The target is the alkaline proteinase inhibitor/outer membrane lipoprotein Omp19 domain-containing protein from Sphingomonas sp. Leaf33.

Target sequence: MGGEASSNQDSLMMREPSELTGRWTVFAGKTICTLAFTSDRIESANAWRVSDEARCLDGIAPRIVGWRPAPDGIELVSADRRTVVMFDAAGQGRSPQGEAIALRRATD

Starting antibody Fv, with heavy (HC) and light (LC) chains each numbered sequentially: VH: QVQLVQSGAEVKKPGASVKVSCKASGYDFEDYNMHWVRQAPGQGLEWIGEFFIILGKPNYNEKFKSKATMTVDTSTNTAYMELSSLRSEDTAVYYCASSDPLRRPFAMGYWGQGTLVTVSS VL: DIQMTQSPSSLSASVGDRVTITCSASSSQKPRYWYQQKPGKAPKLLIYDLSNLYSGVPSRFSGSGSGTDYTFTISSLQPEDIATYYCQQDSKTFETFGQGTKVEIK

Backbone model:
């Protein structure tokens, strides 16, 4: 259990997984992927399952199976626990190819 | 209410540069994309490129990569496009246009009033 | 390079007529966006994501299509619909517009 989220963007706070479940969007140039951060645990990956019904992430960063909180952001991980993509507290990250990508919570 | 307000008309000689501004209000500037589109007199619309403000980087139409430079200033909610080495063929109305990538991806729902750039000797 | 053809280039029709404009594209293009531009004015978005009406757009405007053939329809032409209409495709790399269709009243 990490610390509780605050209204400020504290980069060293670890959020509770339950605060981060839901629909999220990854932006990668013109590609926009809507994902679900589920509460389904993947023990071998030390992570919770990412649901990507459209298989949209295959074009950005294949092998992602799960998500987890990090001290200053969110990690998307492969089945062997390796971090594939890291997003910082502002939701900014890079693909495995070095291209800028961003993560935002989906809005209705 | 959303507004995109562009800088005024410019008259330039061949070889000069021009920088057009587009100030946005009425929405969260950093969560949207800004497009630039030109229209020569009597002609159709031509997409110059977009700035992915969310990602902090431009995406140019290949035709305009050596002509246009797009930047943003998030502290003033203003997008800029600089056109270099102007020629008479660059005479056109230049529009900025904004898209909401979360709700209506790639749809240019908000438009500036246009900036006429005239290139003549 | 991308071959996106808007047809016709111009047309004249009577008030009340059904008007149809087509946008034909190569297999990778999806011309799912339509704009109206009146003389001296900025374009206005009418249709997005194939068939969705943008806010405030009258229901006489519609869009449809699939594959390489996309259509924009005005079910009953009104005097205020005199304008040039443009399709826009969305691709993985960049966007382009059709060359436009000028609509006039007879």
């Amino acid at each position: 259990m990490g610390g509780e989220a605050s209204s400020n963007q504290d980069s060293l706070m670890m959020r509770e997984p339950s605060e981060l479940t839901g629909r999220w969007t990854v932006f990668a140039g013109k590609t926009i992927c809507t994902l679900a951060f589920t509460s389904d645990r993947i023990e071998s990956a030390n992570a919770w399952r990412v649901s990507d019904e459209a298989r949209c992430l295959d074009g950005i960063a294949p092998r992602i199976v799960g998500w987890r909180p990090a001290p200053d952001g969110i990690e998307l991980v492969s089945a062997d626990r390796r971090t594939v993509v890291m997003f910082d507290a502002a939701g900014q990250g890079r693909s495995p190819q070095g291209e800028a990508i961003a993560l935002r919570r989906a809005t209705d | 209410q959303v507004q995109l307000v562009q800088s005024g008309a410019e008259v330039k000689k061949p070889g000069a540069s021009v920088k057009v501004s587009c100030k946005a209000s009425g929405y969260d500037f950093e969560d949207y994309n800004m497009h630039w589109v030109r229209q020569a007199p009597g002609q159709g619309l031509e997409w110059i490129g977009e700035f992915f403000i969310i990602l902090g980087k431009p995406n140019y139409n290949e035709k305009f990569k050596s002509k246009a430079t797009m930047t943003v200033d998030t502290s003033t909610n203003t997008a800029y496009m600089e056109l270099s080495s102007l020629r008479s063929e660059d005479t056109a109305v230049y529009y900025c246009a904004s898209s909401d990538p979360l709700r209506r991806p790639f749809a240019m729902g908000y438009w500036g009033q246009g900036t006429l750039v005239t290139v003549s000797s | 390079d991308i071959q996106m053809t808007q047809s016709p280039s111009s047309l004249s029709a009577s008030v009340g007529d059904r008007v149809t404009i087509t946008c034909s594209a190569s297999s990778s293009q999806k011309p799912r966006y339509w704009y109206q531009q009146k003389p001296g004015k900025a374009p206005k978005l009418l249709i997005y994501d194939l068939s969705n009406l943008y806010s405030g757009v009258p229901s006489r405007f519609s869009g449809s299509g699939s594959g390489t053939d996309y259509t924009f329809t005005i079910s009953s032409l009104q005097p205020e619909d005199i304008a040039t209409y443009y399709c826009q495709q969305d691709s993985k790399t960049f966007e382009t517009f059709g060359q436009g269709t000028k609509v006039e009243i007879k």

Every statement about binding here comes from a prediction, and the structures, like the outcomes, are computed rather than measured.

The first mutant is HC F52→Y, in CDR-H2, where the phenylalanine lies against target G29 and K30. If this swap is made, binding to the target is likely to be poorer. The mutant has no reliable pose, so its contacts cannot be read. Tyrosine adds only a hydroxyl, which suggests that the site lacks room or a partner for it. The starting design remains the parent sequence.

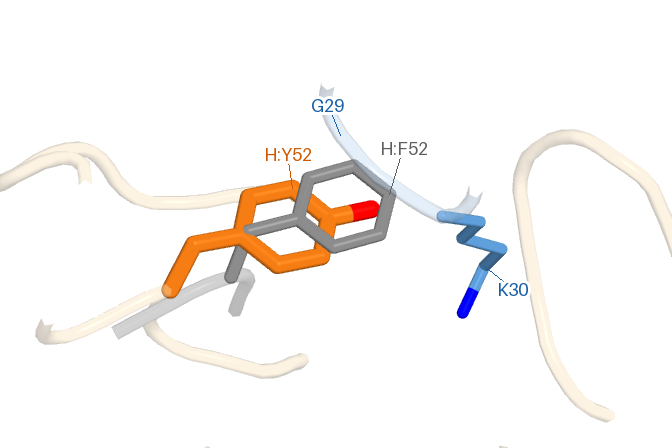
HC F52→Y beside target G29 and K30, with the old side chain in gray, the new one in orange and target residues in blue. These views use one predicted model apiece and draw its polar contacts as dashes; some don't hold up in repeat predictions, and the text doesn't count them.

HC I54→D changes a CDR-H2 residue that rests on target F27 and makes a backbone hydrogen bond to target Q92. Bottom line on this swap: much poorer predicted binding. No trustworthy complex emerges. Aspartate puts a charge where a branched hydrocarbon met an aromatic ring, and the loss of that nonpolar bulk may be the cause. HC I54 stays.

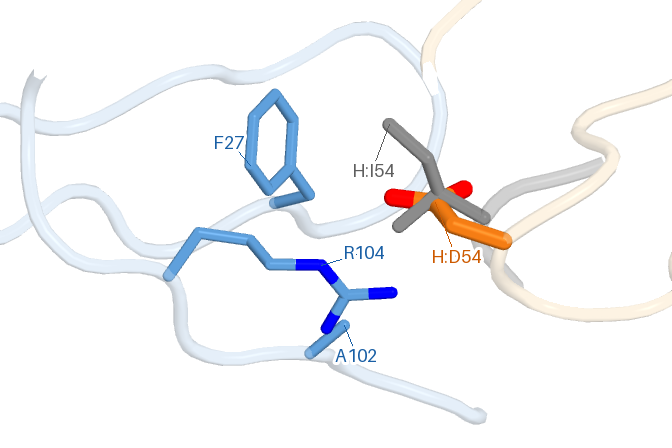
HC I54→D laid onto the parent's pose, near target F27, A102 and R104.

In CDR-H3, HC P101→F replaces a proline that touches target F27. Relative to the parent sequence, the swap is likely to be strongly detrimental to binding. The mutant cannot be placed with confidence, so contacts offer no explanation. Possibly the loop gives up proline's rigidity and this particular side chain gains too little in return. The swap is dropped.

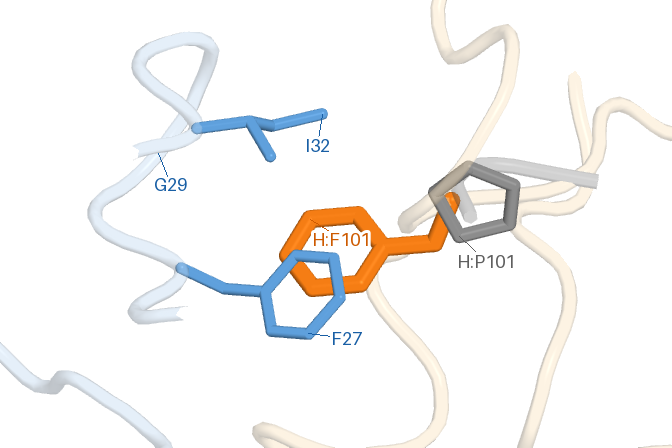
HC P101→F overlaid on the parent's pose, with target F27, G29 and I32.

HC L55→K alters the CDR-H2 leucine that sits against target F27, I101 and A102. If lysine goes in here, binding is likely to be far poorer. The modelled placement is uncertain. These target strand residues form a nonpolar patch, which plausibly suits leucine and offers nothing to compensate a partly buried positive charge. The leucine is kept.

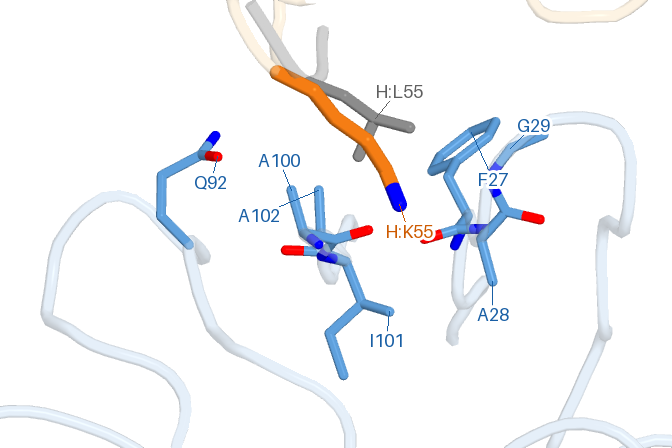
HC L55→K laid onto the parent's pose, among target residues including F27, I101 and A102.

LC D90→V is a swap in CDR-L3, where the aspartate has no consistent contact with the target. The bottom line is improved predicted binding. The valine packs against target K30, and HC L102 and HC R103 both pick up contact with target T107. Lysine has a long hydrocarbon stem below its charged tip, and valine may help by covering it, though the adjustment in CDR-H3 could also contribute. This mutant becomes the parent sequence.

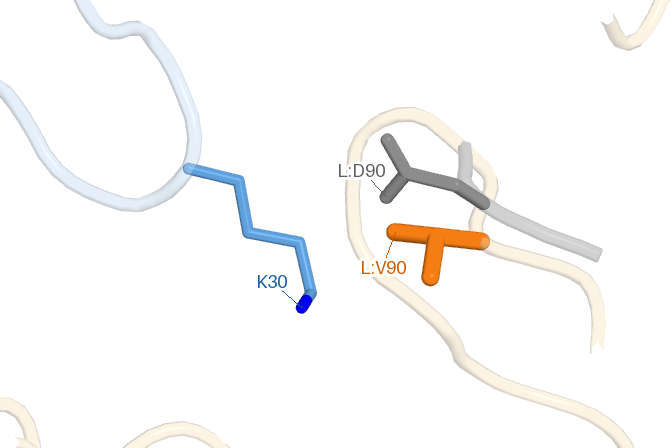
LC D90→V next to target K30.

HC P101→Y puts tyrosine in place of the CDR-H3 proline that contacts target F27. Relative to the parent sequence, this is likely to be beneficial for binding. The ring lies against target F27 and I32, and the residue hydrogen-bonds to the backbone of target G29. Meanwhile HC L55 loses its packing with target F27, and HC L102 with target T25 and T107. The hydrogen bond may supply what phenylalanine could not, although phenylalanine was tried without LC V90, so the hydroxyl's role is not isolated. The parent sequence now carries LC D90→V + HC P101→Y.

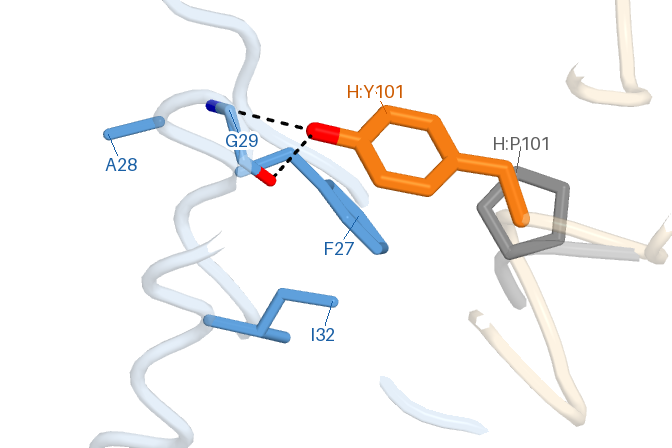
HC P101→Y with target F27, A28, G29 and I32, the old binder laid onto the new pose.

HC D31→N removes a charge from CDR-H1. This aspartate forms a salt bridge with target R104 in the starting design but has no stable target contact in the current parent. If the swap is made, binding is likely to be better. Asparagine finds no steady partner either, so the contacts do not explain the gain; an effect on loop shape or overall charge is possible. The swap joins the parent sequence.

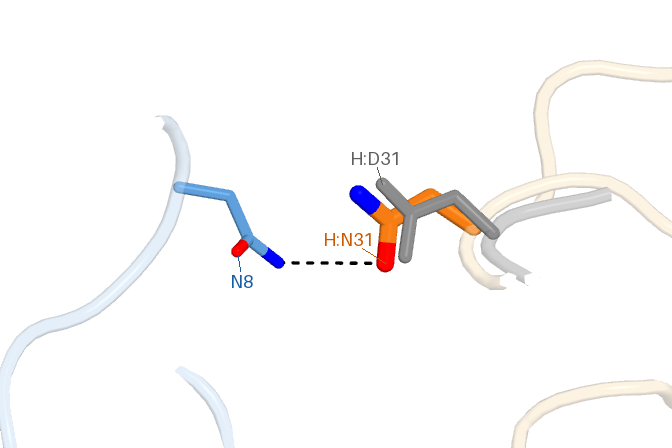
HC D31→N, shown with target N8.

HC F106→T shrinks a CDR-H3 residue whose ring touches target K30 and I32. Bottom line on threonine here: much poorer predicted binding. It still meets K30 but no longer reaches I32. Elsewhere, HC I54 and HC L55 settle against target F27, and HC K57 against target A100. Those additions apparently cannot replace a ring that spans K30 and I32, and HC F106 is retained.

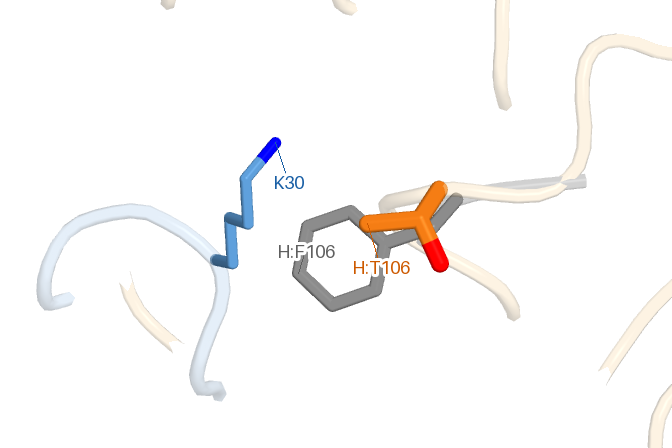
HC F106→T near target K30, with the old binder laid onto the new pose.

HC F52→P removes the CDR-H2 ring that covers target G29 and K30. Compared with the parent sequence, it is likely to be highly detrimental to binding. Proline makes no lasting target contact. HC W47 and HC E50 now pack against target K30 and HC I54 against target F27, while HC P105 loses target I32. The missing ring is the probable cause, perhaps compounded by proline's constraint on the backbone. The parent is unchanged.

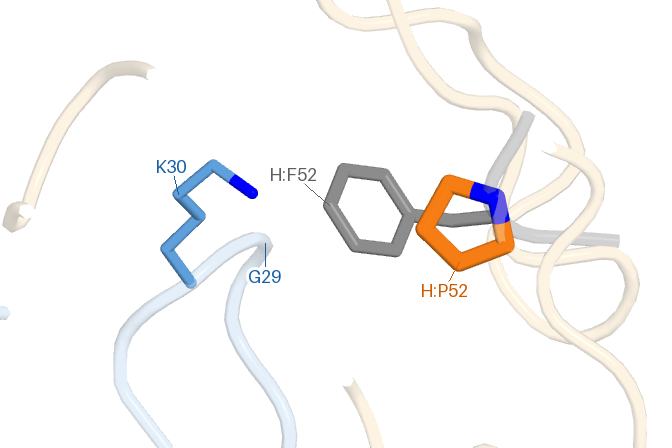
HC F52→P beside target G29 and K30.

HC F52→R trades the same ring, on target G29 and K30, for a long, positively charged side chain. If this swap is made, binding is expected to be far poorer. The prediction settles on no dependable pose. Arginine would bring like charge close to target K30 while giving up the phenyl surface, and either could account for the loss. It is not carried forward.

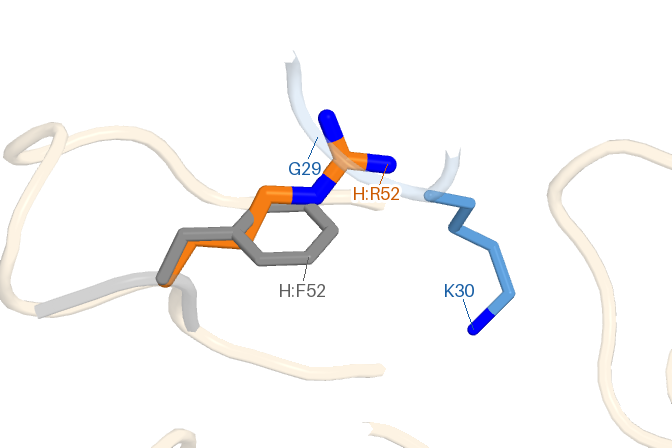
HC F52→R superimposed on the parent's pose, with target G29 and K30.

HC I54→P changes an isoleucine that, in the current parent, only grazes target Q92, A102 and R104. Bottom line: much poorer computed binding. Proline still brushes Q92 and R104, and so small a change in contacts does not explain the result. Isoleucine may instead support the shape of CDR-H2, which proline could distort. The isoleucine stays.

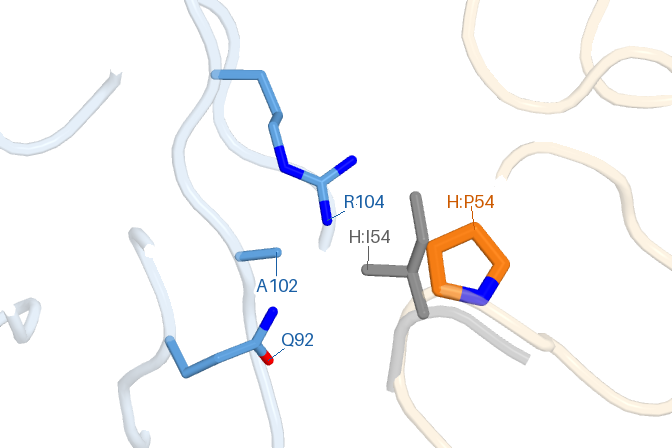
HC I54→P near target Q92, A102 and R104.

HC E30→A trims a CDR-H1 glutamate that has no persistent contact with the target. Relative to the parent sequence, it is likely to be neutral for binding. Alanine has no steady contact either, consistent with a side chain that contributes little to the interface. The parent keeps HC E30.

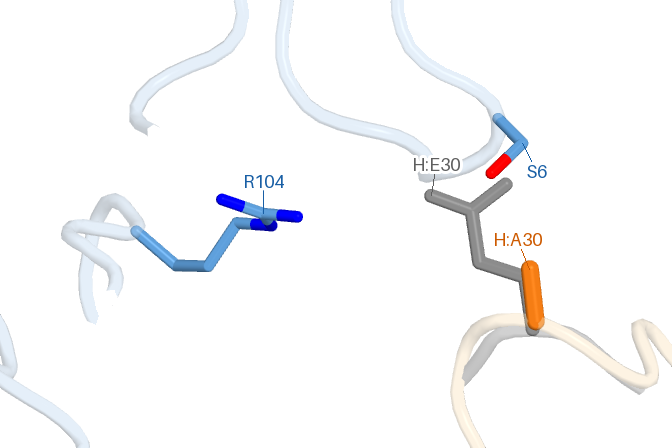
HC E30→A, shown with target S6 and R104.

LC F94→Q replaces a CDR-L3 phenylalanine in marginal contact with target K30. If glutamine takes its place, binding is likely to be comparable. The new side chain skims K30 just as lightly, so the interface seems not to depend on an aromatic ring here. The swap is not adopted.

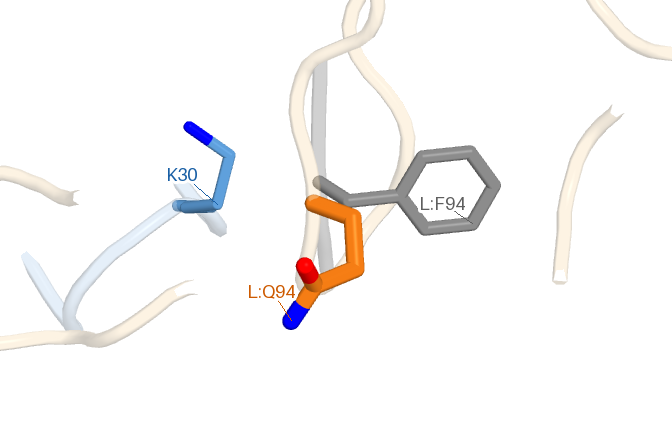
LC F94→Q next to target K30.

HC F106→M puts a flexible, nonpolar side chain where the CDR-H3 ring meets target K30 and I32. Bottom line on methionine: poorer predicted binding. It holds I32 but lets go of K30. HC P105 also loses target I32, while HC I54 and HC L55 gain target F27. Threonine and methionine each keep a different part of the ring's footprint, which suggests that covering both target residues matters. Methionine's greater nonpolar bulk may explain its milder penalty. Phenylalanine stays.

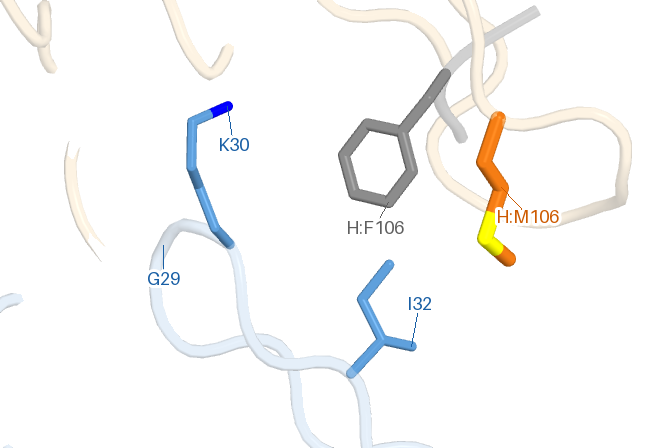
HC F106→M with target G29, K30 and I32.

HC I54→N introduces a neutral amide at the CDR-H2 position that lightly touches target Q92, A102 and R104. Against the parent sequence, the swap is likely to be severely detrimental to binding. There is no reliable pose to inspect. Since asparagine and proline share aspartate's fate, charge alone cannot be the trouble at this position. The loop more plausibly depends on isoleucine's shape and nonpolar bulk, and the parent keeps it.

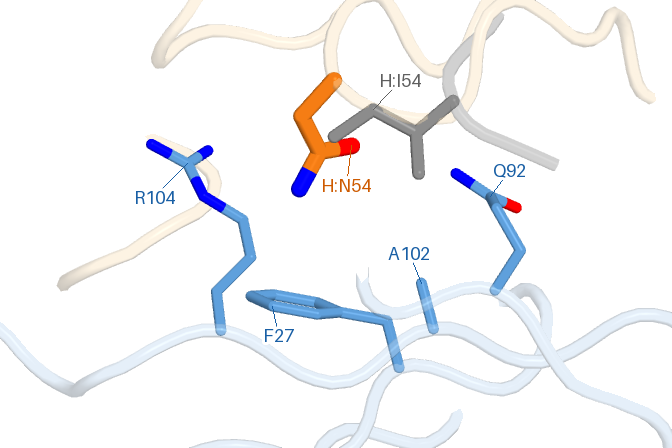
HC I54→N among target F27, Q92, A102 and R104.

HC E50→W replaces the CDR-H2 glutamate that forms a salt bridge with target K30. If this swap is made, binding is likely to be much poorer. The mutant's position on the target is unresolved. Tryptophan cannot pair with the lysine's charge and may also crowd the space around it, and this mutant does not separate the two effects. HC E50 remains.

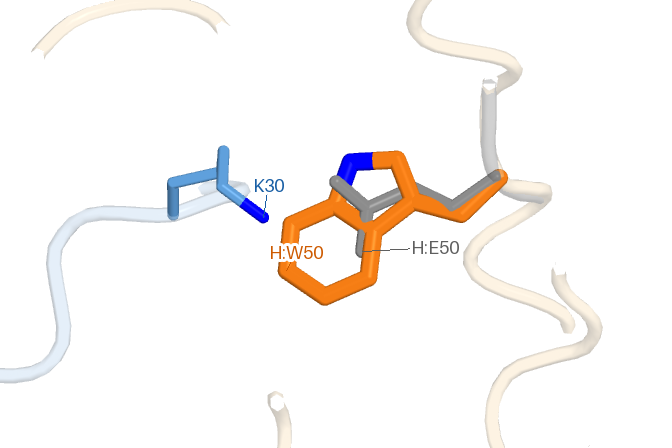
HC E50→W laid onto the parent's pose, beside target K30.

HC F52→L keeps the position nonpolar but removes the ring lying on target G29 and K30. Bottom line on leucine: far poorer modelled binding. It makes only glancing contact with G29 and no longer packs against K30, and HC F106 loses target I32. Taken with tyrosine, proline and arginine, this suggests that the site needs phenylalanine's particular size and flat shape, beyond simple hydrophobicity. The swap is discarded.

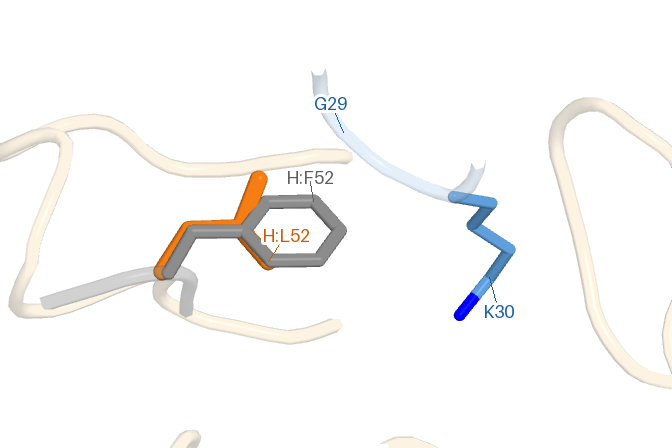
HC F52→L near target G29 and K30.

HC Y101→W enlarges the CDR-H3 residue that lies against target F27 and I32 and hydrogen-bonds to the backbone of target G29. Relative to the parent sequence, it is likely to be strongly detrimental to binding. Tryptophan keeps the packing with F27 and I32, but the hydrogen bond is gone. Together with the phenylalanine mutant, this points to tyrosine's hydroxyl as the useful feature, though tryptophan's bulk may add to the cost. Tyrosine is retained.

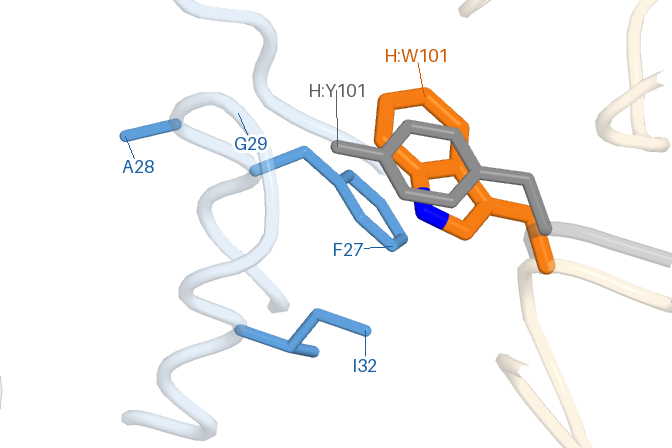
HC Y101→W with target F27, A28, G29 and I32.

The best design overall is LC D90→V + HC P101→Y + HC D31→N. It is predicted to bind far better than the starting design, and its interface is modelled with confidence.

Final sequence: VH: QVQLVQSGAEVKKPGASVKVSCKASGYDFENYNMHWVRQAPGQGLEWIGEFFIILGKPNYNEKFKSKATMTVDTSTNTAYMELSSLRSEDTAVYYCASSDYLRRPFAMGYWGQGTLVTVSS VL: DIQMTQSPSSLSASVGDRVTITCSASSSQKPRYWYQQKPGKAPKLLIYDLSNLYSGVPSRFSGSGSGTDYTFTISSLQPEDIATYYCQQVSKTFETFGQGTKVEIK

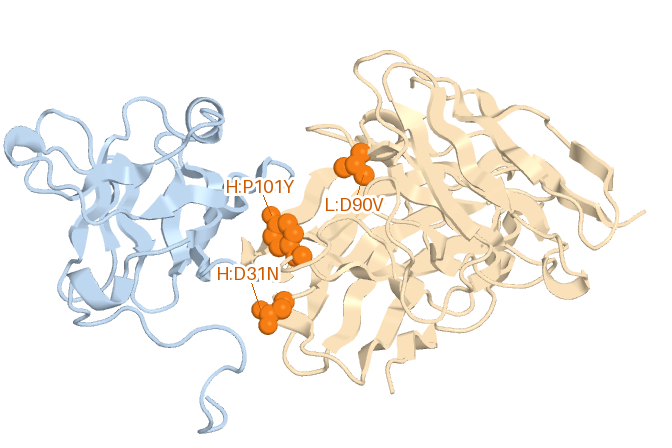
The whole final complex, with the target in pale blue, the binder in pale orange and the side chains that differ from the start as orange spheres.

The predictions favor a binder that surrounds target K30 with both charge and packing: acidic side chains at HC 50 and LC 95 for salt bridges, and phenylalanines at HC 52 and HC 106, which also cover target G29 and I32 respectively. On the neighbouring strands they favor nonpolar contact, with HC L55 on target A28, A100, I101 and A102, HC L102 on target F27, and HC P105 on target I32. HC 101 does best as tyrosine, which combines packing on target F27 and I32 with a hydrogen bond to the target G29 backbone. HC K57 adds a salt bridge to target E99, although it, LC E95, HC L102 and HC P105 are supported by modelled contacts alone.

Outside the main contacts, the predictions prefer valine to aspartate at LC 90, asparagine to aspartate at HC 31, and isoleucine at HC 54, while the swaps tried at HC 30 and LC 94 make little difference. They argue against charge at HC 55, polar residues or proline at HC 54, and a bulky replacement for the acid at HC 50. They also warn against treating similar side chains as interchangeable at HC 52, 101 and 106, where even close substitutes are expected to weaken binding.